A nanobody against the first strand of an archaeal lipoate–protein ligase

Near the start of the target chain, an arginine sits between a glutamate and a methionine on a strand that also offers a second glutamate, an isoleucine and a valine. A binder here must satisfy charge and grease side by side. The target is lipoate--protein ligase from a Thermoprotei archaeon, perhaps only one domain of it. The binder is a nanobody, numbered sequentially along the chain.

Every structure and every outcome below is computed, not measured at the bench.

Target sequence: MVERMEIVKRIPGGKTLKVEVELEKGIIKKVVFSGDFFAYPPEVFEELEESLRYTRIEEIEEKIRKYHGKIALLGLSLEDIISTLKELLELS
Starting nanobody: QVQLQESGGGLVQPGGSLRLSCAASGLTDSNYVIGWFRQAPGKEREFVAMINLNIGSTDYADSVKGRFTISRDNGKNTVYLQMDSLKPEDTAVYYCAAFRHPYVLIRNPERWDSWGQGTQVTVSS

Co-folded model of the target and the binder:
């Protein structure tokens, strides 16, 4: 029913990004981003993760890009998050 | 061409242990995920455990977490499934499977393109 997938990728510059997804019929039930990068403010980063719940996989890029300029990231970019998540979802 | 051979199945009492082996040949590099699936009579094949040989990451089905351990042989393409605290519901044919990806873990059996012949595990008093 719910498919669980994950990807662990080393981003250029040495930081690690892990993306865990629960997916059902093309809809994200949950996504978690983790790794040894920094995200500030942490509550806005958590809001980003929560905003992706119950989102169609075709709409994730647009939703994530709404956080441009609202989250300071050290060690990776929103583009890294988007591309890594998309790489994982292409396997679904 | 990837080929997988399972061994180590058998009959065991509830609470017992078994160790399954999957000997893999034809791997072109370390960018493979090797895993175990199982199929009970009249049921669909379900994910048990997997290891990505490139990054060393592992994943387990909730039903076996804490009881089963997946590992690999040093420098060889043999993967083991240590099964402890076995229960009657673990009775199934256990299949080794593989697919090529350097970074991913995926539980859906339809994503896996190489399969062994299976080994029977029976847990019965």
């Amino acid at each position: 029913m719910v498919e669980r997938m994950e990807i662990v990728k080393r981003i250029p510059g040495g930081k690690t990004l892990k993306v865990e997804v629960e997916l059902e019929k093309g809809i994200i039930k949950k996504v978690v981003f983790s790794g040894d990068f920094f995200a500030y403010p942490p509550e806005v980063f958590e809001e980003l993760e929560e905003s992706l719940r119950y989102t169609r996989i075709e709409e994730i890029e647009e939703k994530i890009r709404k956080y441009h300029g609202k989250i300071a990231l050290l060690g990776l970019s929103l583009e890294d998050i988007i591309s890594t998540l998309k790489e994982l979802l292409e396997l679904s | 061409q990837v080929q997988l051979q399972e061994s180590g199945g058998g009959l065991v009492q509830p609470g017992g242990s078994l160790r399954l082996s999957c000997a893999a040949s034809g791997l072109t590099d370390s960018n493979y995920v090797i895993g175990w699936f199982r199929q009970a009579p009249g049921k669909e094949r379900e994910f048990v455990a997997m290891i990505n040989l490139n990054i060393g990451s592992t994943d387990y089905a909730d039903s076996v977490k804490g009881r089963f351990t997946i590992s690999r042989d040093n420098g060889k393409n043999t993967v083991y499934l240590q099964m402890d605290s076995l229960k009657p519901e673990d009775t199934a044919v256990y299949y080794c499977a593989a697919f090529r990806h350097p970074y991913v873990l995926i539980r859906n059996p339809e994503r896996w393109d190489s399969w062994g012949q299976g080994t029977q595990v029976t847990v019965s008093s």

In the starting model, CDR3 lies along target residues Glu3 to Lys9. The backbones of binder Tyr103 and Leu105 hydrogen-bond to those of target Val8 and Glu6, while Val104 packs on target Ile7, Leu88 and Leu91. This design is the first baseline; a later design replaces it only by outperforming it.

Trial 1. What happens if the middle of CDR3 is trimmed with Y103G + L105I + I106V? Tyr103 packs on target Ile7 and Lys9, Leu105 packs on Glu6, and Ile106 covers Met5 and Leu91. The variant underperforms the baseline in silico, and the model no longer places these residues with confidence, so their new contacts cannot be read. Glycine has no side chain to replace the tyrosine's packing, a plausible cost, though three mutations share the result.

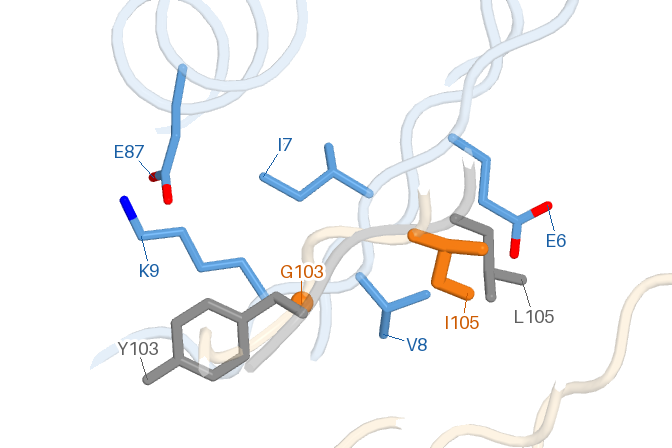
Y103G and L105I near target residues Glu6, Ile7, Val8, Lys9 and Glu87, with the old side chains gray, the new ones orange and the target's residues blue. Each close-up shows one of several predicted models, with close polar atoms joined by dashes; the description keeps to bonds found in a majority of the models.

Trial 2. Can CDR3 do without its arginine near the end, in L105I + R111A? Arg111 forms a salt bridge with target Glu3, and its side chain hydrogen-bonds to the backbone of Leu91 and Ser92; Leu105 packs on Glu6. In silico, the pair underperforms the baseline, without a dependable placement for either new residue. Alanine cannot carry the positive charge that faces Glu3, which probably hurts, but L105I is not tested separately.

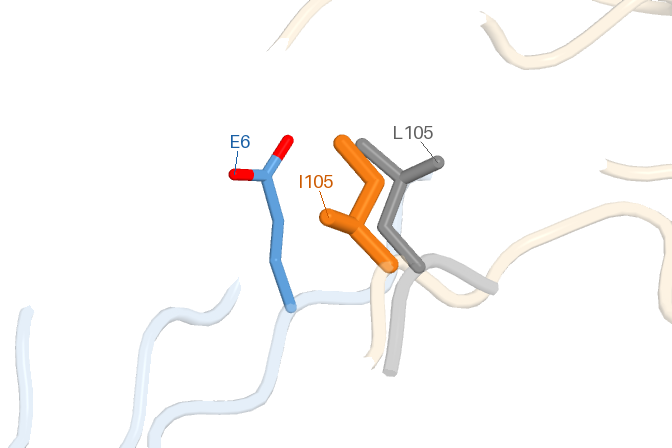
L105I beside target residue Glu6.

Trial 3. Would Y103F + V104I + L105K suit the strand? The first mutation removes only a hydroxyl, the second adds a little greasy bulk near target Ile7, Leu88 and Leu91, and the third puts a positive charge near Glu6. The baseline outperforms this variant in silico. No reliable contacts emerge for the three positions. On paper a lysine could pair with Glu6, so the contacts do not explain the result.

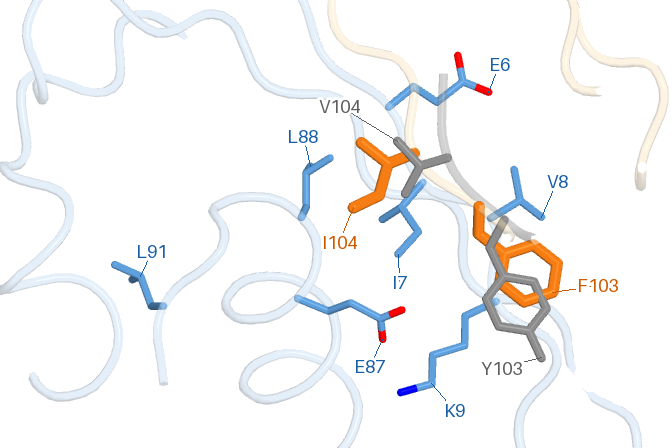
Y103F and V104I near target residues Glu6, Ile7, Val8, Lys9, Glu87, Leu88 and Leu91.

Trial 4. Does a leucine serve as well as the tyrosine, in S57A + Y103L? Ser57, in CDR2, only grazes target Val8, whereas Tyr103 packs on Ile7 and Lys9. The answer in silico is that the double variant underperforms the baseline, and its modelled pose is too uncertain to yield contacts. Leucine is greasy but lacks the flat aromatic ring, a likely loss beside Ile7 and Lys9; S57A removes little contact, yet its share remains unknown.

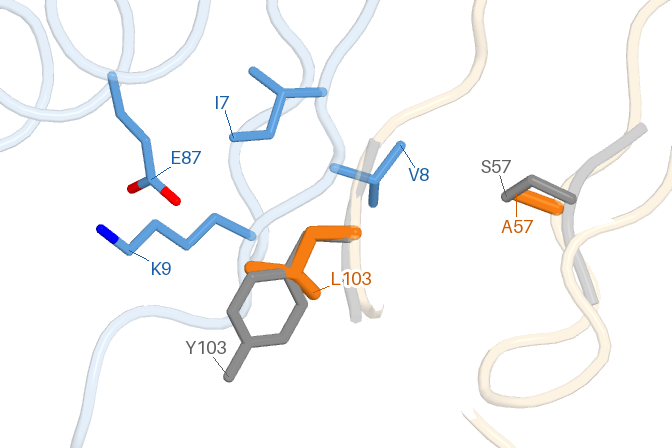
S57A and Y103L near target residues Ile7, Val8, Lys9 and Glu87.

Trial 5. What if CDR2 gains a charge and CDR3 gives up some grease, through S57R + I106N? Ser57 scarcely meets target Val8, and Ile106 packs on Met5 and Leu91. This variant outperforms the baseline in silico and becomes the new baseline. Arg57 now forms a salt bridge with Glu6 and packs on Val8, despite lying near the like-charged Lys18. Asn106 keeps Met5 but leaves Leu91. Elsewhere, Arg111 gains a salt bridge with Glu90 and His101 moves from Leu91 to Glu87. The opposite charges of Arg57 and Glu6 probably help, although the trial does not separate the two mutations.

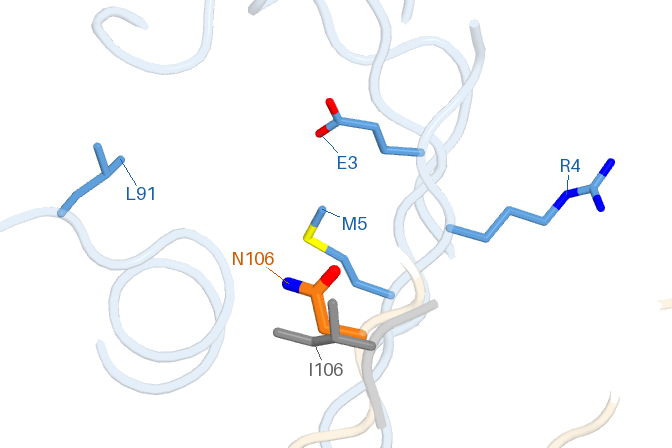
I106N near target residues Glu3, Arg4, Met5 and Leu91.

Trial 6. Should an arginine remain opposite an arginine? V33T + R107S tests this: Arg107 in CDR3 shares a backbone hydrogen bond with target Arg4 but brings a like charge close to it, while Val33 in CDR1 has no steady target contact. In silico, the variant underperforms the baseline. Ser107 keeps the backbone bond and adds one from its side chain to Arg4's backbone, and binder Asp62 gains a salt bridge with Arg4. Tyr103, however, loses its backbone bond to Val8. That loss may matter, but the contacts offer no clear verdict on either mutation.

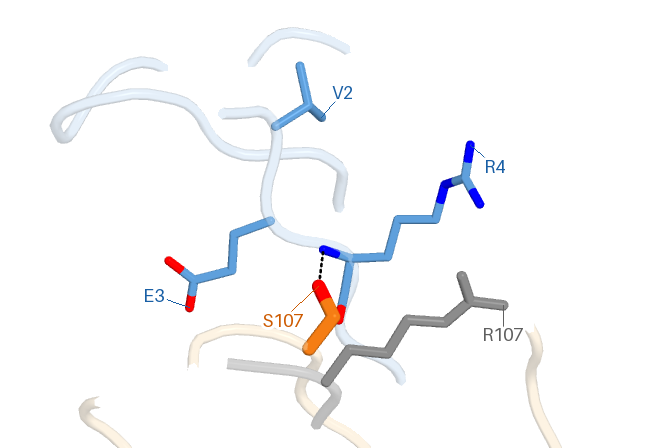
R107S near target residues Val2, Glu3 and Arg4.

Trial 7. Does the same serine fare differently beside a new CDR1 charge, in N31D + R107S? Asn31 makes no steady target contact, and Arg107 again has its backbone bond to target Arg4 alongside the like charge. The variant falls far behind, heavily underperforming the baseline in silico. Neither new residue is placed reliably. With no contact at position 31 to lose, the available contacts do not say why.

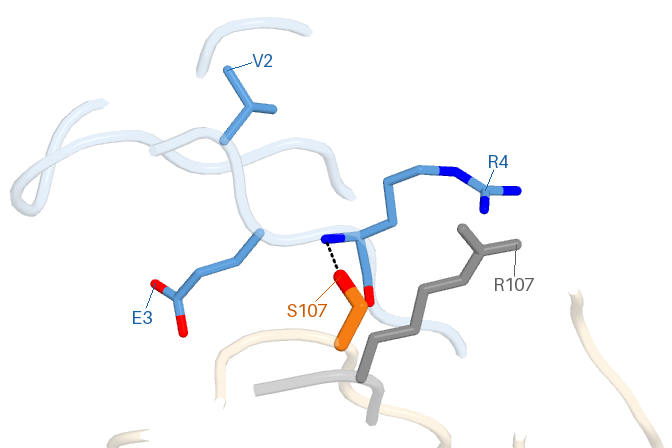
R107S in its second pairing, near target residues Val2, Glu3 and Arg4.

Trial 8. How much can be exchanged at once, with R57N + Y103I + L105H? Arg57 holds its salt bridge with target Glu6, Tyr103 packs on Ile7 and Lys9, and Leu105 packs on Glu6. In silico, the triple variant underperforms the baseline by a wide margin, and its contacts cannot be trusted. Asparagine is neutral, so the charge pairing with Glu6 is gone, one plausible cost among three simultaneous changes.

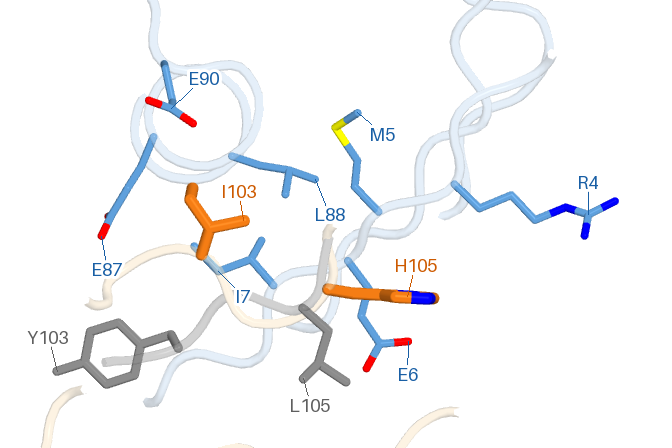
Y103I and L105H, with the variant laid onto the earlier design's pose, near target residues Arg4, Met5, Glu6, Ile7, Glu87, Leu88 and Glu90.

Trial 9. What does an acid do next to an acid, in I55V + L105D? Ile55 in CDR2 only brushes target Val8; Leu105 packs on Glu6 and shares a backbone hydrogen bond with it. The variant underperforms the baseline heavily in silico, leaving no firm pose at either site. Two negative charges, Asp105 and Glu6, would be expected to repel, which makes L105D the likelier problem, though not an isolated one.

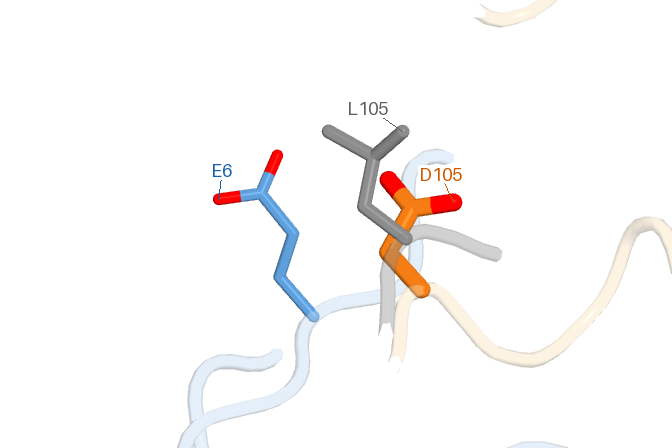
L105D, with the variant laid onto the earlier design's pose, beside target residue Glu6.

Trial 10. Can R107S work in different company, as I34M + R107S + W112Y? Arg107 still sets its positive charge near target Arg4. Ile34 in CDR1 and Trp112 in CDR3 have no steady target contact, before or after mutation. Here the variant outperforms the baseline in silico and takes its place. Ser107 retains the backbone bond and adds its side-chain bond to Arg4's backbone; Tyr60's backbone also bonds to Arg4, and Asp62 forms a salt bridge with it. Removing the like charge may help, but R107S underperforms in two other pairings, so it cannot take sole credit.

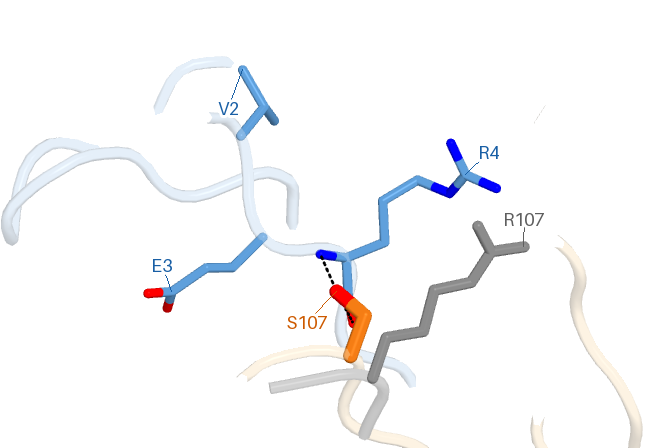
R107S alongside I34M and W112Y, near target residues Val2, Glu3 and Arg4.

Trial 11. Is there room for a large aromatic at 105, in L105W + S107N? Leu105 packs on target Glu6; Ser107 bonds to Arg4 through both backbone and side chain. In silico, the variant underperforms the baseline by a large margin. Yet Trp105 keeps the leucine's listed contacts, Asn107 keeps the serine's and also packs on Arg4, and Asn106 gains a hydrogen bond to Glu3. Tyr60's bond and Asp62's salt bridge to Arg4 disappear. Tryptophan's extra bulk may disturb the fit, but this remains a guess.

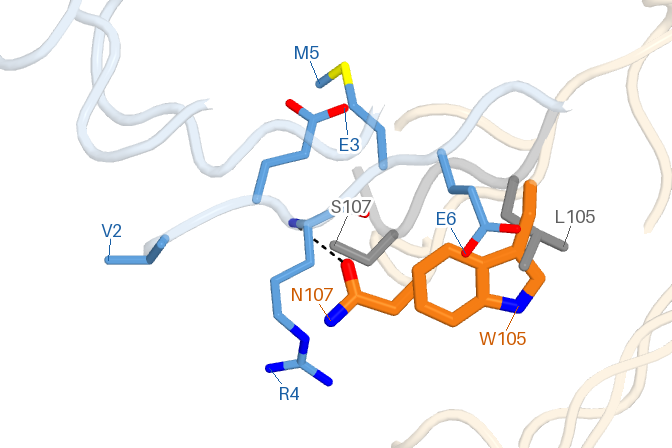
L105W and S107N near target residues Val2, Glu3, Arg4, Met5 and Glu6.

Trial 12. Can greasier side chains replace polar ones, through D59M + L105M + N108V? Asp59 in CDR2 grazes target Arg4, Leu105 packs on Glu6, and Asn108 hydrogen-bonds to Glu3. The baseline outperforms this variant by far in silico. Met59 turns to Glu6, Met105 reproduces the leucine's contacts, and Val108 still packs on Glu3 but without the hydrogen bond. Tyr60 also loses its bond to Arg4. Giving up polar groups beside charged residues is a reasonable suspect, with no single mutation singled out.

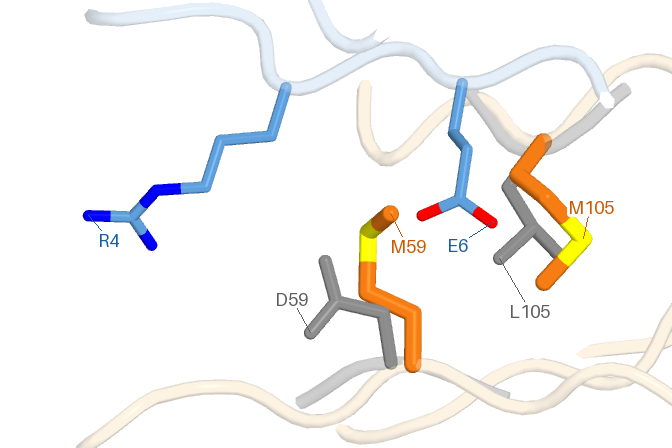
D59M and L105M near target residues Arg4 and Glu6.

Trial 13. If charge is kept but shape changes, does R57K + Y103L + S107Y hold up? Arg57 pairs with target Glu6, Tyr103 packs on Ile7 and Lys9, and Ser107 bonds to Arg4. It does not: the variant underperforms the baseline by a wide margin in silico, with no settled pose for the three residues. Lysine preserves the positive charge, so charge alone does not account for the drop. Losing the aromatic ring at 103 is again a plausible contributor.

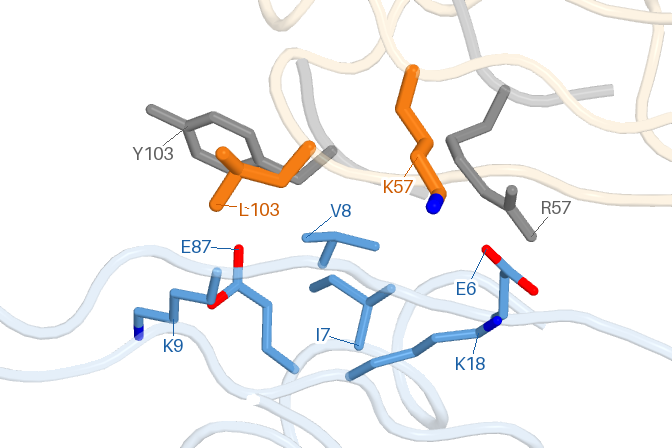
R57K and Y103L near target residues Glu6, Ile7, Val8, Lys9, Lys18 and Glu87.

Trial 14. What do two small hydroxyl side chains offer, in V104T + N106S? Val104 packs on target Ile7 and Leu88, and Asn106 packs on Met5. In silico, this pair underperforms the baseline heavily. Thr104 keeps the valine's packing partners and Ser106 gains a hydrogen bond to Glu3, but His101 loses both its hydrogen bond to and its packing on Glu87. Threonine's polar group may sit poorly between two greasy residues, though the pairing leaves this unproven.

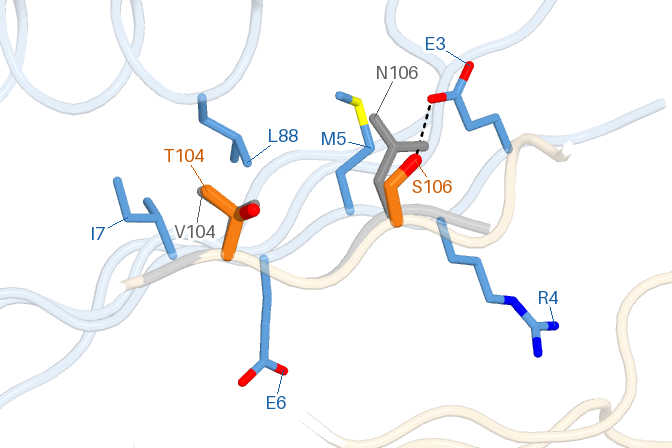
V104T and N106S near target residues Glu3, Arg4, Met5, Glu6, Ile7 and Leu88.

Trial 15. Does asparagine improve on serine at 107 when CDR1 also changes, in V33T + S107N? Val33 has no steady target contact, while Ser107 bonds to target Arg4 through backbone and side chain. The variant outperforms the baseline in silico and becomes the new one. Asn107 retains both bonds and also packs on Arg4; Asn106 bonds to and packs on Glu3, and Pro109 reaches Met1. Asp62's salt bridge with Arg4 is lost. The slightly larger polar side chain may suit Arg4 better, but V33T could contribute without touching the target.

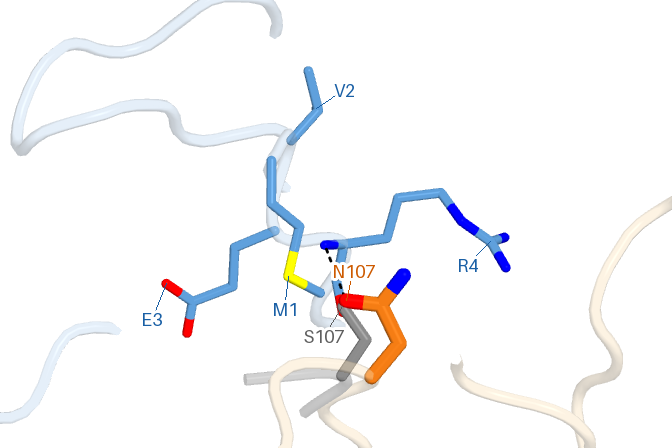
S107N near target residues Met1, Val2, Glu3 and Arg4.

Trial 16. Would two big aromatics cover more of the strand, in L105Y + N107W? Leu105 packs on target Glu6, and Asn107 both bonds to and packs on Arg4. In silico, the variant underperforms the baseline. Trp107 spreads over Arg4, Met5 and Glu6 but loses the side-chain bond to Arg4's backbone; Tyr105 keeps its backbone bond but not its packing on Glu6. Arg57 leaves Val8, and Asp59 loses its salt bridge with Arg4. The added bulk probably displaces useful neighbors.

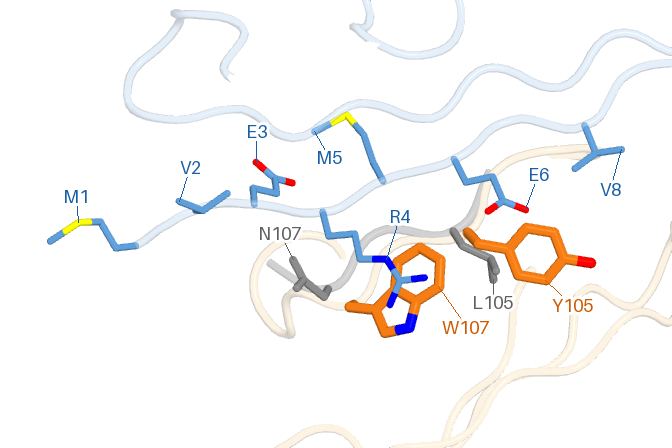
L105Y and N107W near target residues Met1, Val2, Glu3, Arg4, Met5, Glu6 and Val8.

The best design is therefore the one from trial 15. It carries V33T + I34M + S57R + I106N + R107N + W112Y relative to the start, which it outperforms by a large margin in silico, with a confidently predicted interface.

Final nanobody: QVQLQESGGGLVQPGGSLRLSCAASGLTDSNYTMGWFRQAPGKEREFVAMINLNIGRTDYADSVKGRFTISRDNGKNTVYLQMDSLKPEDTAVYYCAAFRHPYVLNNNPERYDSWGQGTQVTVSS

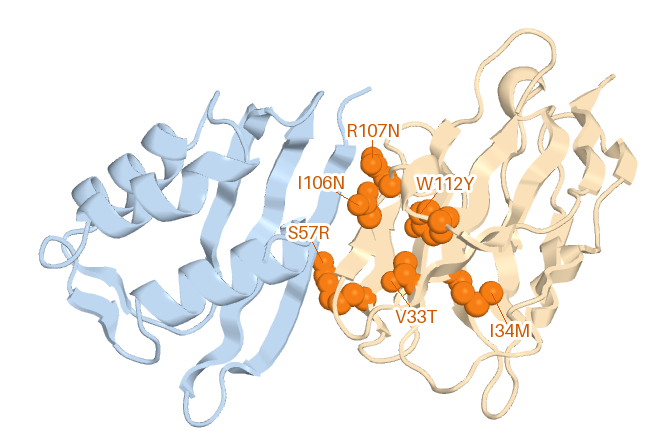
The whole final complex, with the target pale blue, the binder pale orange and the side chains that differ from the start shown as orange spheres.

What does this target want from a binder? The predictions favor a CDR3 that runs along Glu3 to Val8 by backbone hydrogen bonds, with side chains matched to each neighbor. At 103 they favor tyrosine over Ile7 and Lys9: glycine, phenylalanine, leucine and isoleucine all appear only in underperforming variants. At 105 they favor leucine; every replacement tried, whether greasy, charged or aromatic, accompanies a loss. Valine at 104 suits Ile7 and Leu88 better than the alternatives tried, again with other mutations present.

Around the charges, the predictions favor arginine at 57 facing Glu6, aspartate at 59 facing Arg4, and arginine at 111 near the acidic Glu90. Asparagines at 106 and 108 can both bond to Glu3. Position 107 seems to want a small polar side chain that reaches Arg4's backbone, but serine and asparagine each have mixed records, so their partners matter.

The choices to avoid are an acid beside Glu6, bulky aromatics at 105 or 107, and the loss of polar groups near Glu3 and Arg4. Most of these mutations were tested together, so each lesson is a lean, not a rule. Positions 33, 34 and 112 make no steady target contact, and their contribution remains unexplained.